Scientist: The target is an SMI1/KNR4 family protein from Streptosporangiaceae, with this sequence: MAHEDLVAHYQRLLDVAQFLETGLSWTAVQPLVEPMGIEDVAASVAGPGFGIEESEVEGDGVFIDESGPSIMLLDLEGGLFSHYEPSRLERLSAGARVWHLEWNVNGNGALAYAADGRLRLVMPDLRPADVYGPDPHALDHLLRRLPEPSARLSHARAMSLVEVDSGAYLDLDWLDSPQCRVVFPGEE

The starting design is a 63-residue minibinder: SRKHDIRNYRFAKARLARAKRDKAEVLAHGPFRSPEERERTRERKEGAIAGERERLIRVARAL

Co-folded model of the target and the binder:
């Protein structure tokens, strides 16, 4: 029951914030050893000389916040993270567990999981049956929660699984409030 | 709400513009291993543009 309430939460979120339904790049970083703050994560993704500024959650931008036990990033510009070129995800995962959820307007996407400095698992097109990687069972504890273990995950269910495992969360109040935006130290 | 509809509209406009720019950049700079690869890439980018256009039409109607 509590898990299906969480799926309903994300379905309501996507029904209202439709720009997330048509394109998502959501990453959660859960530290395991040393505490990590927003600035640690921003430095890892943007390099030295990064900035942080308060901004409305609109248009282009990489937004970052503390969320439960994790640091989360919402990349509304696109291109920061990719399961195809996972170096940023892997770097973040050196001392943390990292979940990355992405999709485009046509529904192509993936759930990716990194730990111990490496990409461990990719669930392409949100299909649990198609999971691959060096540690393809790393998320079995989540997948056994599914009512139909082999079915493609809805967008709302995929987000709910990220929250269950990472503790990170999104809601409309967060999206409606100014948030920290990562300022990259120039082009390139 | 109207606030959320306006935000959805602004994002749809921005994403359509980005999809067009992305197509132009990718096709101009490659690299492509074959003419067939270039054509498949062009088709995928056209699909992204069409998807963003359809979304823009829908969200504009909500205003």
């Amino acid at each position: 029951m509590a898990h299906e309430d969480l799926v309903a939460h994300y379905q309501r979120l996507l029904d209202v914030a439709q720009f997330l339904e048509t394109g998502l790049s959501w990453t959660a970083v859960q530290p395991l050893v040393e505490p990590m703050g927003i600035e640690d994560v921003a430095a890892s993704v943007a390099g030295p000389g990064f900035g942080i500024e308060e901004s409305e959650v609109e248009g282009d931008g990489v937004f970052i916040d503390e969320s439960g036990p994790s640091i989360m990033l919402l990349d509304l510009e696109g291109g920061l993270f990719s399961h195809y070129e996972p170096s940023r995800l892997e770097r973040l995962s050196a001392g943390a567990r990292v979940w990355h959820l992405e999709w485009n307007v046509n529904g192509n996407g993936a759930l990716a999981y990194a730990a111990d400095g490496r990409l461990r698992l990719v669930m392409p097109d949100l299909r649990p049956a198609d999971v691959y990687g060096p540690d393809p069972h790393a998320l079995d504890h989540l997948l056994r929660r599914l009512p139909e273990p082999s079915a493609r995950l809805s967008h709302a269910r995929a987000m709910s699984l990220v929250e269950v495992d990472s503790g990170a969360y999104l809601d409309l109040d967060w999206l409606d409030s100014p948030q920290c935006r990562v300022v990259f130290p120039g082009e390139e | 709400s109207r606030k959320h509809d306006i935000r959805n509209y602004r994002f749809a406009k921005a994403r359509l513009a980005r999809a067009k720019r992305d197509k132009a950049e990718v096709l101009a700079h490659g690299p492509f291993r074959s003419p067939e690869e270039r054509e498949r890439t062009r088709e995928r980018k056209e699909g992204a543009i069409a998807g963003e256009r359809e979304r823009l039409i829908r969200v504009a109607r909500a205003l």

What is the site like?

Colleague: It includes the target's helical residues V16, Q18, F19, T22, L172, L175 and D176, loop residues such as G23, E58, L76 and E77, and a stretch of strand and loop from N104 to N108. All the structures and outcomes here are computed predictions rather than measurements.

Scientist: The first round is R15L, in the binder's first helix. What does that arginine touch?

Colleague: That is unknown, because the starting design cannot be placed reliably on the target. The mutation is disfavored by the calculation. The leucine variant has no dependable placement either, so contacts offer no explanation. The start remains the current lead.

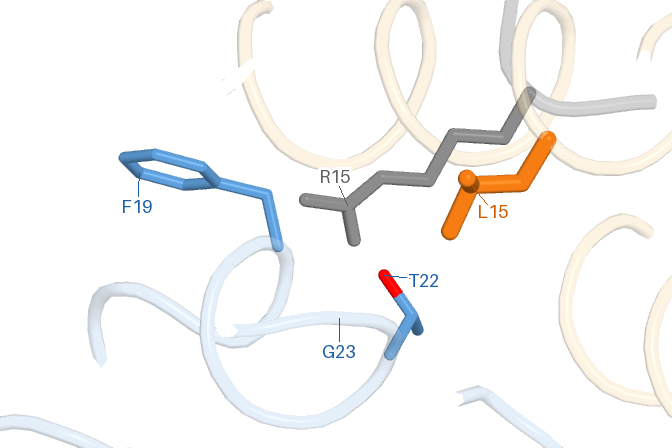
Binder mutation R15L is shown with target F19, T22 and G23, with the old side chain gray, the new one orange and target residues blue. Dashes in these pictures mark polar contacts in a single prediction; only those that persist from model to model count as bonds in the text.

Scientist: What about A48L, in the binder's second helix?

Colleague: The alanine likewise has no contacts to go on. The calculation strongly favors this mutation, and it becomes the current lead. The binder now takes a defined position, with its L48 against target N104. The larger nonpolar side chain probably supplies packing that alanine is too short to provide.

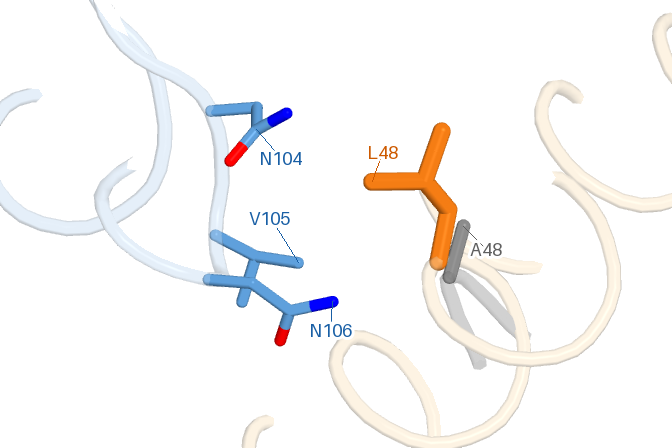
Binder mutation A48L is shown with target N104, V105 and N106.

Scientist: How does F11D+L48R fare?

Colleague: Binder F11, in the first helix, rests against target F19, E58, G59 and L76, while L48 meets target N104. The pair is strongly disfavored, and no reliable arrangement remains. Both mutations put charge where a hydrophobic side chain was packed, a plausible cause, though this round cannot divide the blame.

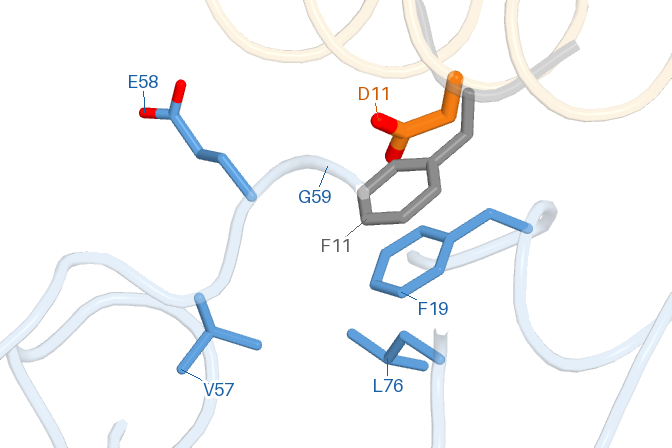
Binder mutation F11D, laid onto the earlier design's pose, is shown with target F19, V57, E58, G59 and L76.

Scientist: And R15Y?

Colleague: In the current lead, binder R15 hydrogen-bonds to target T22 and the backbone of F19 and G23, and also lies against G23. Tyrosine is heavily disfavored. It touches T22 without those hydrogen bonds, and binder R18 loses its salt bridge to target D60. A ring with a lone hydroxyl seems a poor substitute for arginine's spread of hydrogen-bond donors.

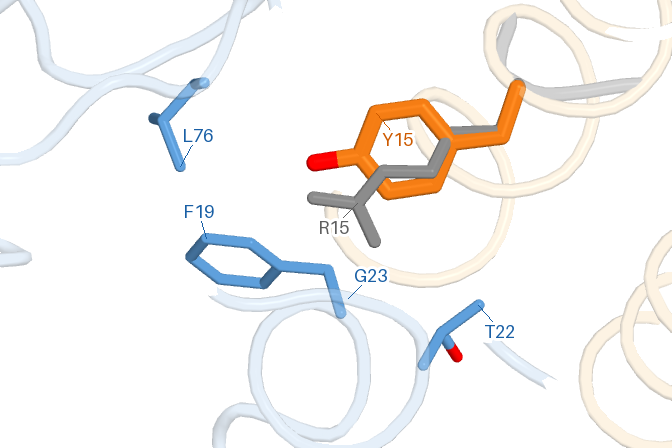
Binder mutation R15Y is shown with target F19, T22, G23 and L76.

Scientist: What happens with G47Q+L48E, side by side in the second helix?

Colleague: Binder G47 hydrogen-bonds through its backbone to target N106, beside the contact of L48 with target N104. The calculation strongly disfavors the combination. Q47 keeps the backbone bond, but E48 only grazes target N104, V105 and N106. Lost leucine packing is the likely cost, although the glutamine may contribute.

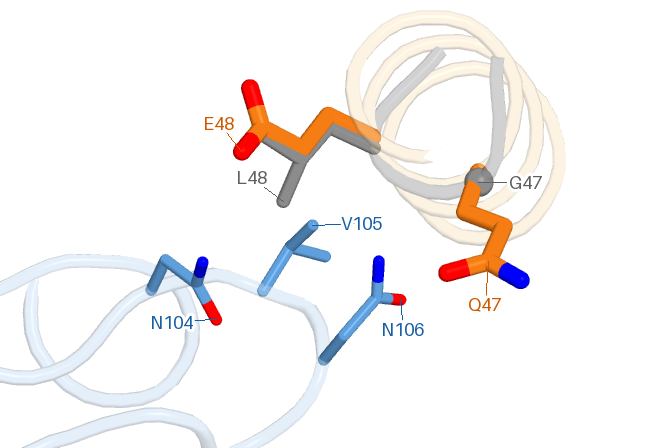
Binder mutations G47Q+L48E are shown with target N104, V105 and N106.

Scientist: What does G47R do on its own?

Colleague: The glycine's contact is again that backbone bond to target N106. This mutation is neither favored nor disfavored, so the current lead keeps G47. Arginine makes the same bond, which presumably explains the tolerance: a main-chain interaction need not depend on the side chain.

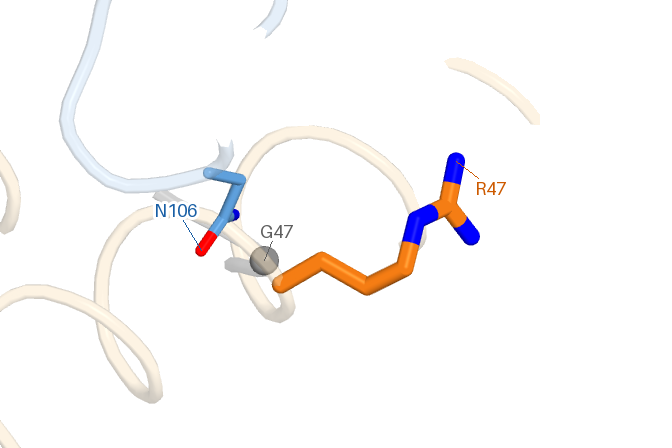
Binder mutation G47R is shown with target N106.

Scientist: And R44F, about a turn earlier in that helix?

Colleague: Binder R44 has no consistent contact with the target. Phenylalanine is favored by the calculation and joins A48L in the current lead. F44 only brushes target N104 and N108, while binder R7 gains packing against target L175. The binder may settle better overall, but such light contact at F44 does not fully explain the gain.

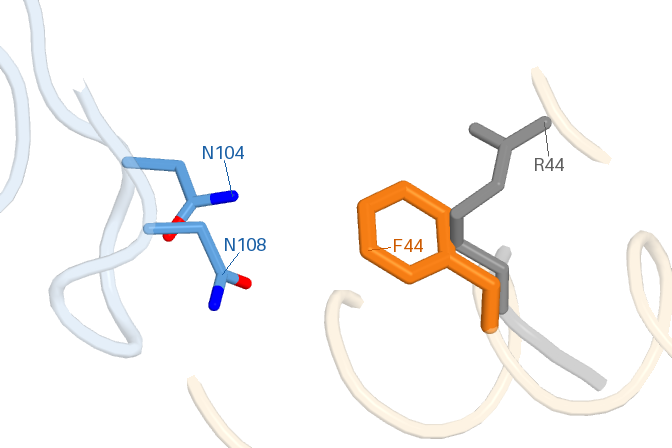
Binder mutation R44F is shown with target N104 and N108.

Scientist: Back in the first helix, how does R15I compare?

Colleague: Binder R15 now lies against target F19 and still hydrogen-bonds to T22 and the backbone of F19 and G23. Isoleucine is strongly disfavored, leaving the binder without a credible placement. Its side chain cannot donate hydrogen bonds, which probably matters beside exposed target backbone.

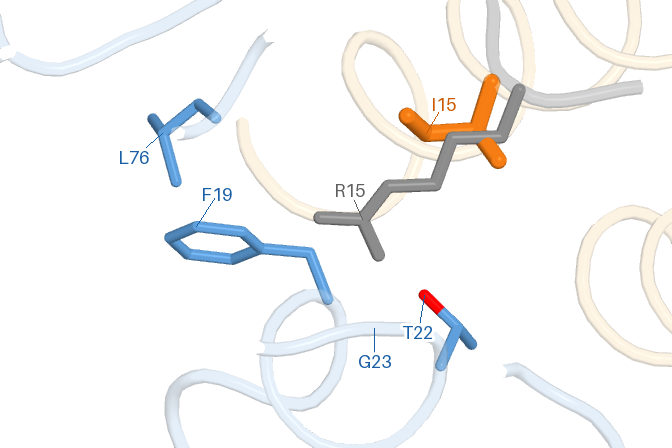
Binder mutation R15I is shown with target F19, T22, G23 and L76.

Scientist: What about R15Y+G47L?

Colleague: That replaces the arginine bonded to target F19, T22 and G23, and the glycine bonded to target N106. The calculation disfavors it. L47 retains the backbone bond, and Y15 leans on F19 and T22, but the arginine's hydrogen bonds disappear, as does the bridge from binder R18 to target D60. The resemblance to R15Y alone suggests that tyrosine is the liability.

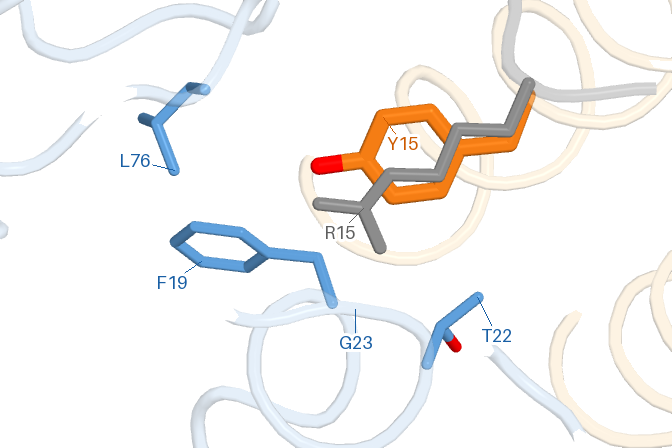
Binder mutation R15Y is shown with target F19, T22, G23 and L76.

Scientist: How does G51V turn out?

Colleague: Binder G51, in the second helix, makes only glancing contact with target V105 and N106. Valine is strongly disfavored, and the complex is no longer well defined. The helix may pass too close to that loop to admit a branched side chain, so a faint contact need not mean spare room.

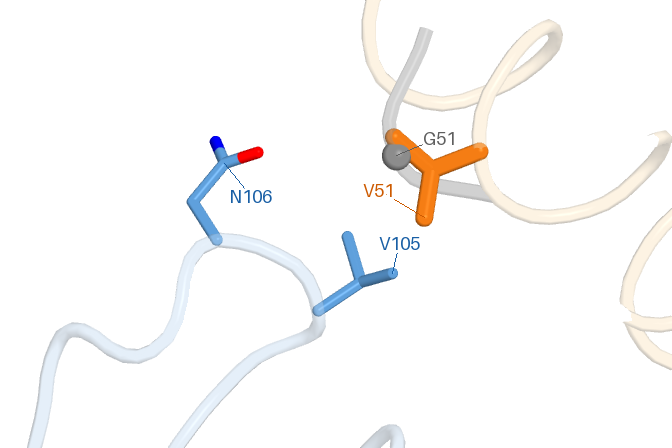
Binder mutation G51V is shown with target V105 and N106.

Scientist: And R10V+R18N, both in the first helix?

Colleague: Binder R10 forms a salt bridge with target E58, while R18 bridges to target D60 and hydrogen-bonds to the backbone of E77. This pair is heavily disfavored by the calculation. Neither replacement keeps a lasting contact, and binder H4 loses its packing against target L172. Removing positive charges beside acidic loops could be responsible, but their separate effects are unresolved here.

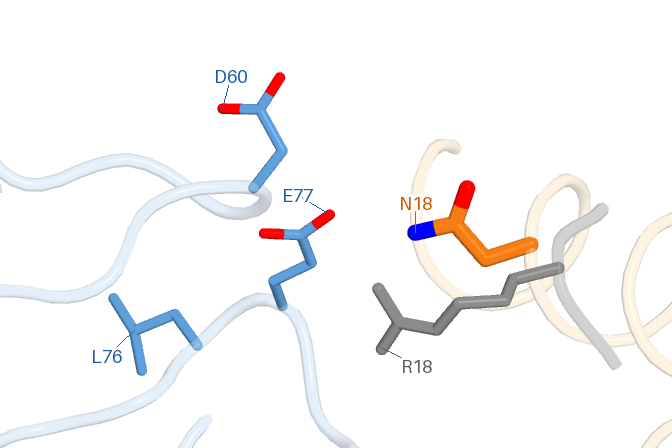
Binder mutation R18N is shown with target D60, L76 and E77.

Scientist: What does H4L do, near the start of that helix?

Colleague: Binder H4 sits against target V16 and L172 and hydrogen-bonds to D176. The calculation strongly disfavors leucine. It keeps only the V16 contact, and binder R15 stops packing against target F19. Histidine probably suits this mixed patch because it offers both a flat ring for packing and nitrogens for hydrogen bonding.

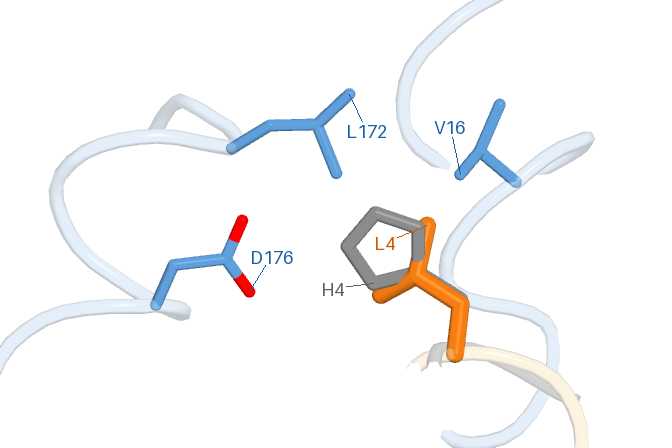
Binder mutation H4L is shown with target V16, L172 and D176.

Scientist: How does R18K+R55F compare?

Colleague: Binder R18 has its links to target D60 and E77, and R55, in the second helix, touches target T22. The pair is favored, and both mutations enter the current lead. K18 merely skims E77, whereas F55 spreads across target Q18, F19 and T22. Broader aromatic packing may outweigh the lost salt bridge, but neither mutation is tested alone, so the credit stays with the pair.

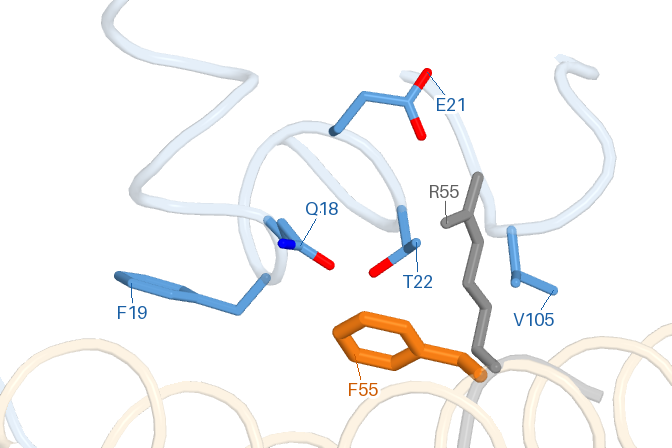
Binder mutation R55F is shown with target Q18, F19, E21, T22 and V105.

Scientist: What about F11D by itself?

Colleague: Binder F11 still nestles among target F19, E58, G59 and L76. Aspartate is strongly disfavored by the calculation. Even with binder L48 intact, no trustworthy placement emerges. The likely reason is that a short, negative side chain gives up the ring's packing and brings like charge close to E58.

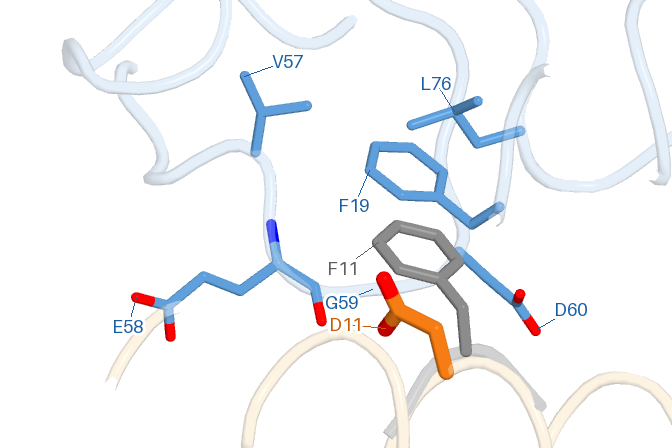
Binder mutation F11D, laid onto the earlier design's pose, is shown with target F19, V57, E58, G59, D60 and L76.

Scientist: And H4E+R15A?

Colleague: Binder H4 engages target V16, L172 and D176, while R15 engages target F19, T22 and G23. The calculation heavily disfavors the combination. Neither new residue holds on to the target, the binder shifts, and its R10 loses the bridge to target E58. Glutamate may be repelled by D176, and alanine lacks arginine's reach and donors, though their shares cannot be separated.

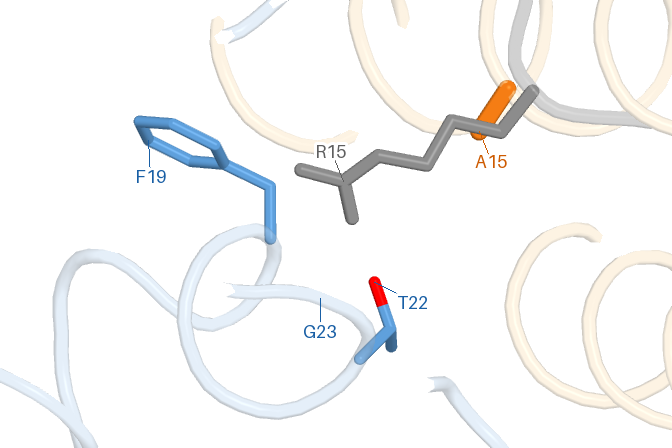
Binder mutation R15A is shown with target F19, T22 and G23.

Scientist: What happens with R10T?

Colleague: Binder R10 pairs with target E58 in the current lead. The calculation is essentially indifferent to this mutation, so R10 stays. Threonine makes no persistent contact, and binder R15 loses its packing against target F19 and G23. The salt bridge therefore seems dispensable. That hints that R10V+R18N suffers from R18N or the combined loss, although valine and threonine need not behave alike.

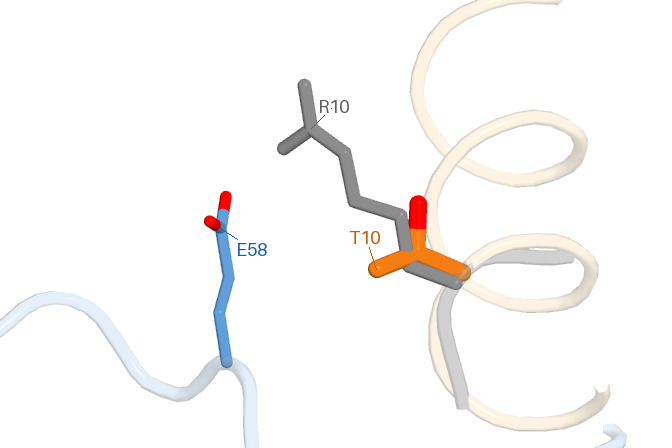
Binder mutation R10T is shown with target E58.

Scientist: Which design ranks best overall?

Colleague: The one carrying R18K+R44F+A48L+R55F. It is strongly favored over the start, and its interface is predicted with confidence. Its sequence is: SRKHDIRNYRFAKARLAKAKRDKAEVLAHGPFRSPEERERTREFKEGLIAGEREFLIRVARAL

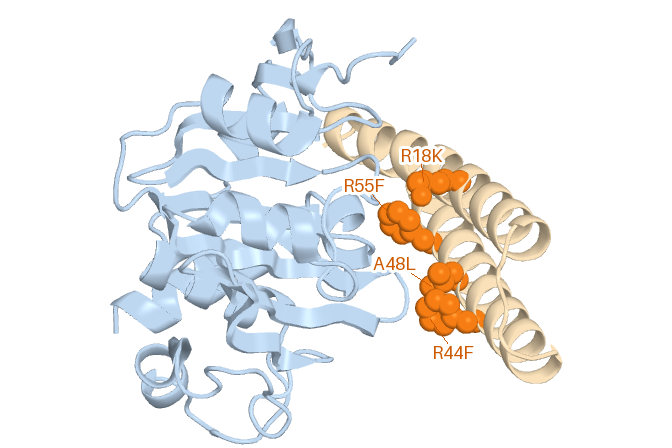
The whole final complex is shown with the target pale blue, the binder pale orange and side chains that differ from the start as orange spheres.

Scientist: So what does this target want from a binder?

Colleague: On the binder's first helix, the predictions favor aromatic F11 against target F19 and L76, the long hydrogen-bond donor R15 at target T22 and the nearby backbone, and the polar ring of H4 at target V16, L172 and D176. Binder R7 also forms a salt bridge with target D176, and binder N8 bonds to the target backbone around Q18, though neither is varied.

On the second helix, they favor hydrophobic L48 against target N104, a tiny residue like G51 beside target V105 and N106, and phenylalanine over arginine at position 44. Binder F55, lying across target Q18, F19 and T22, is favored together with K18. Binder E52 touches target V105 but is untested, while G47R and R10T suggest some freedom at those positions.

For predicted binding, the things to avoid are aspartate at binder position 11, probably any charge at 48, branched bulk at 51, and side chains at 4 or 15 that offer packing at the expense of hydrogen bonds.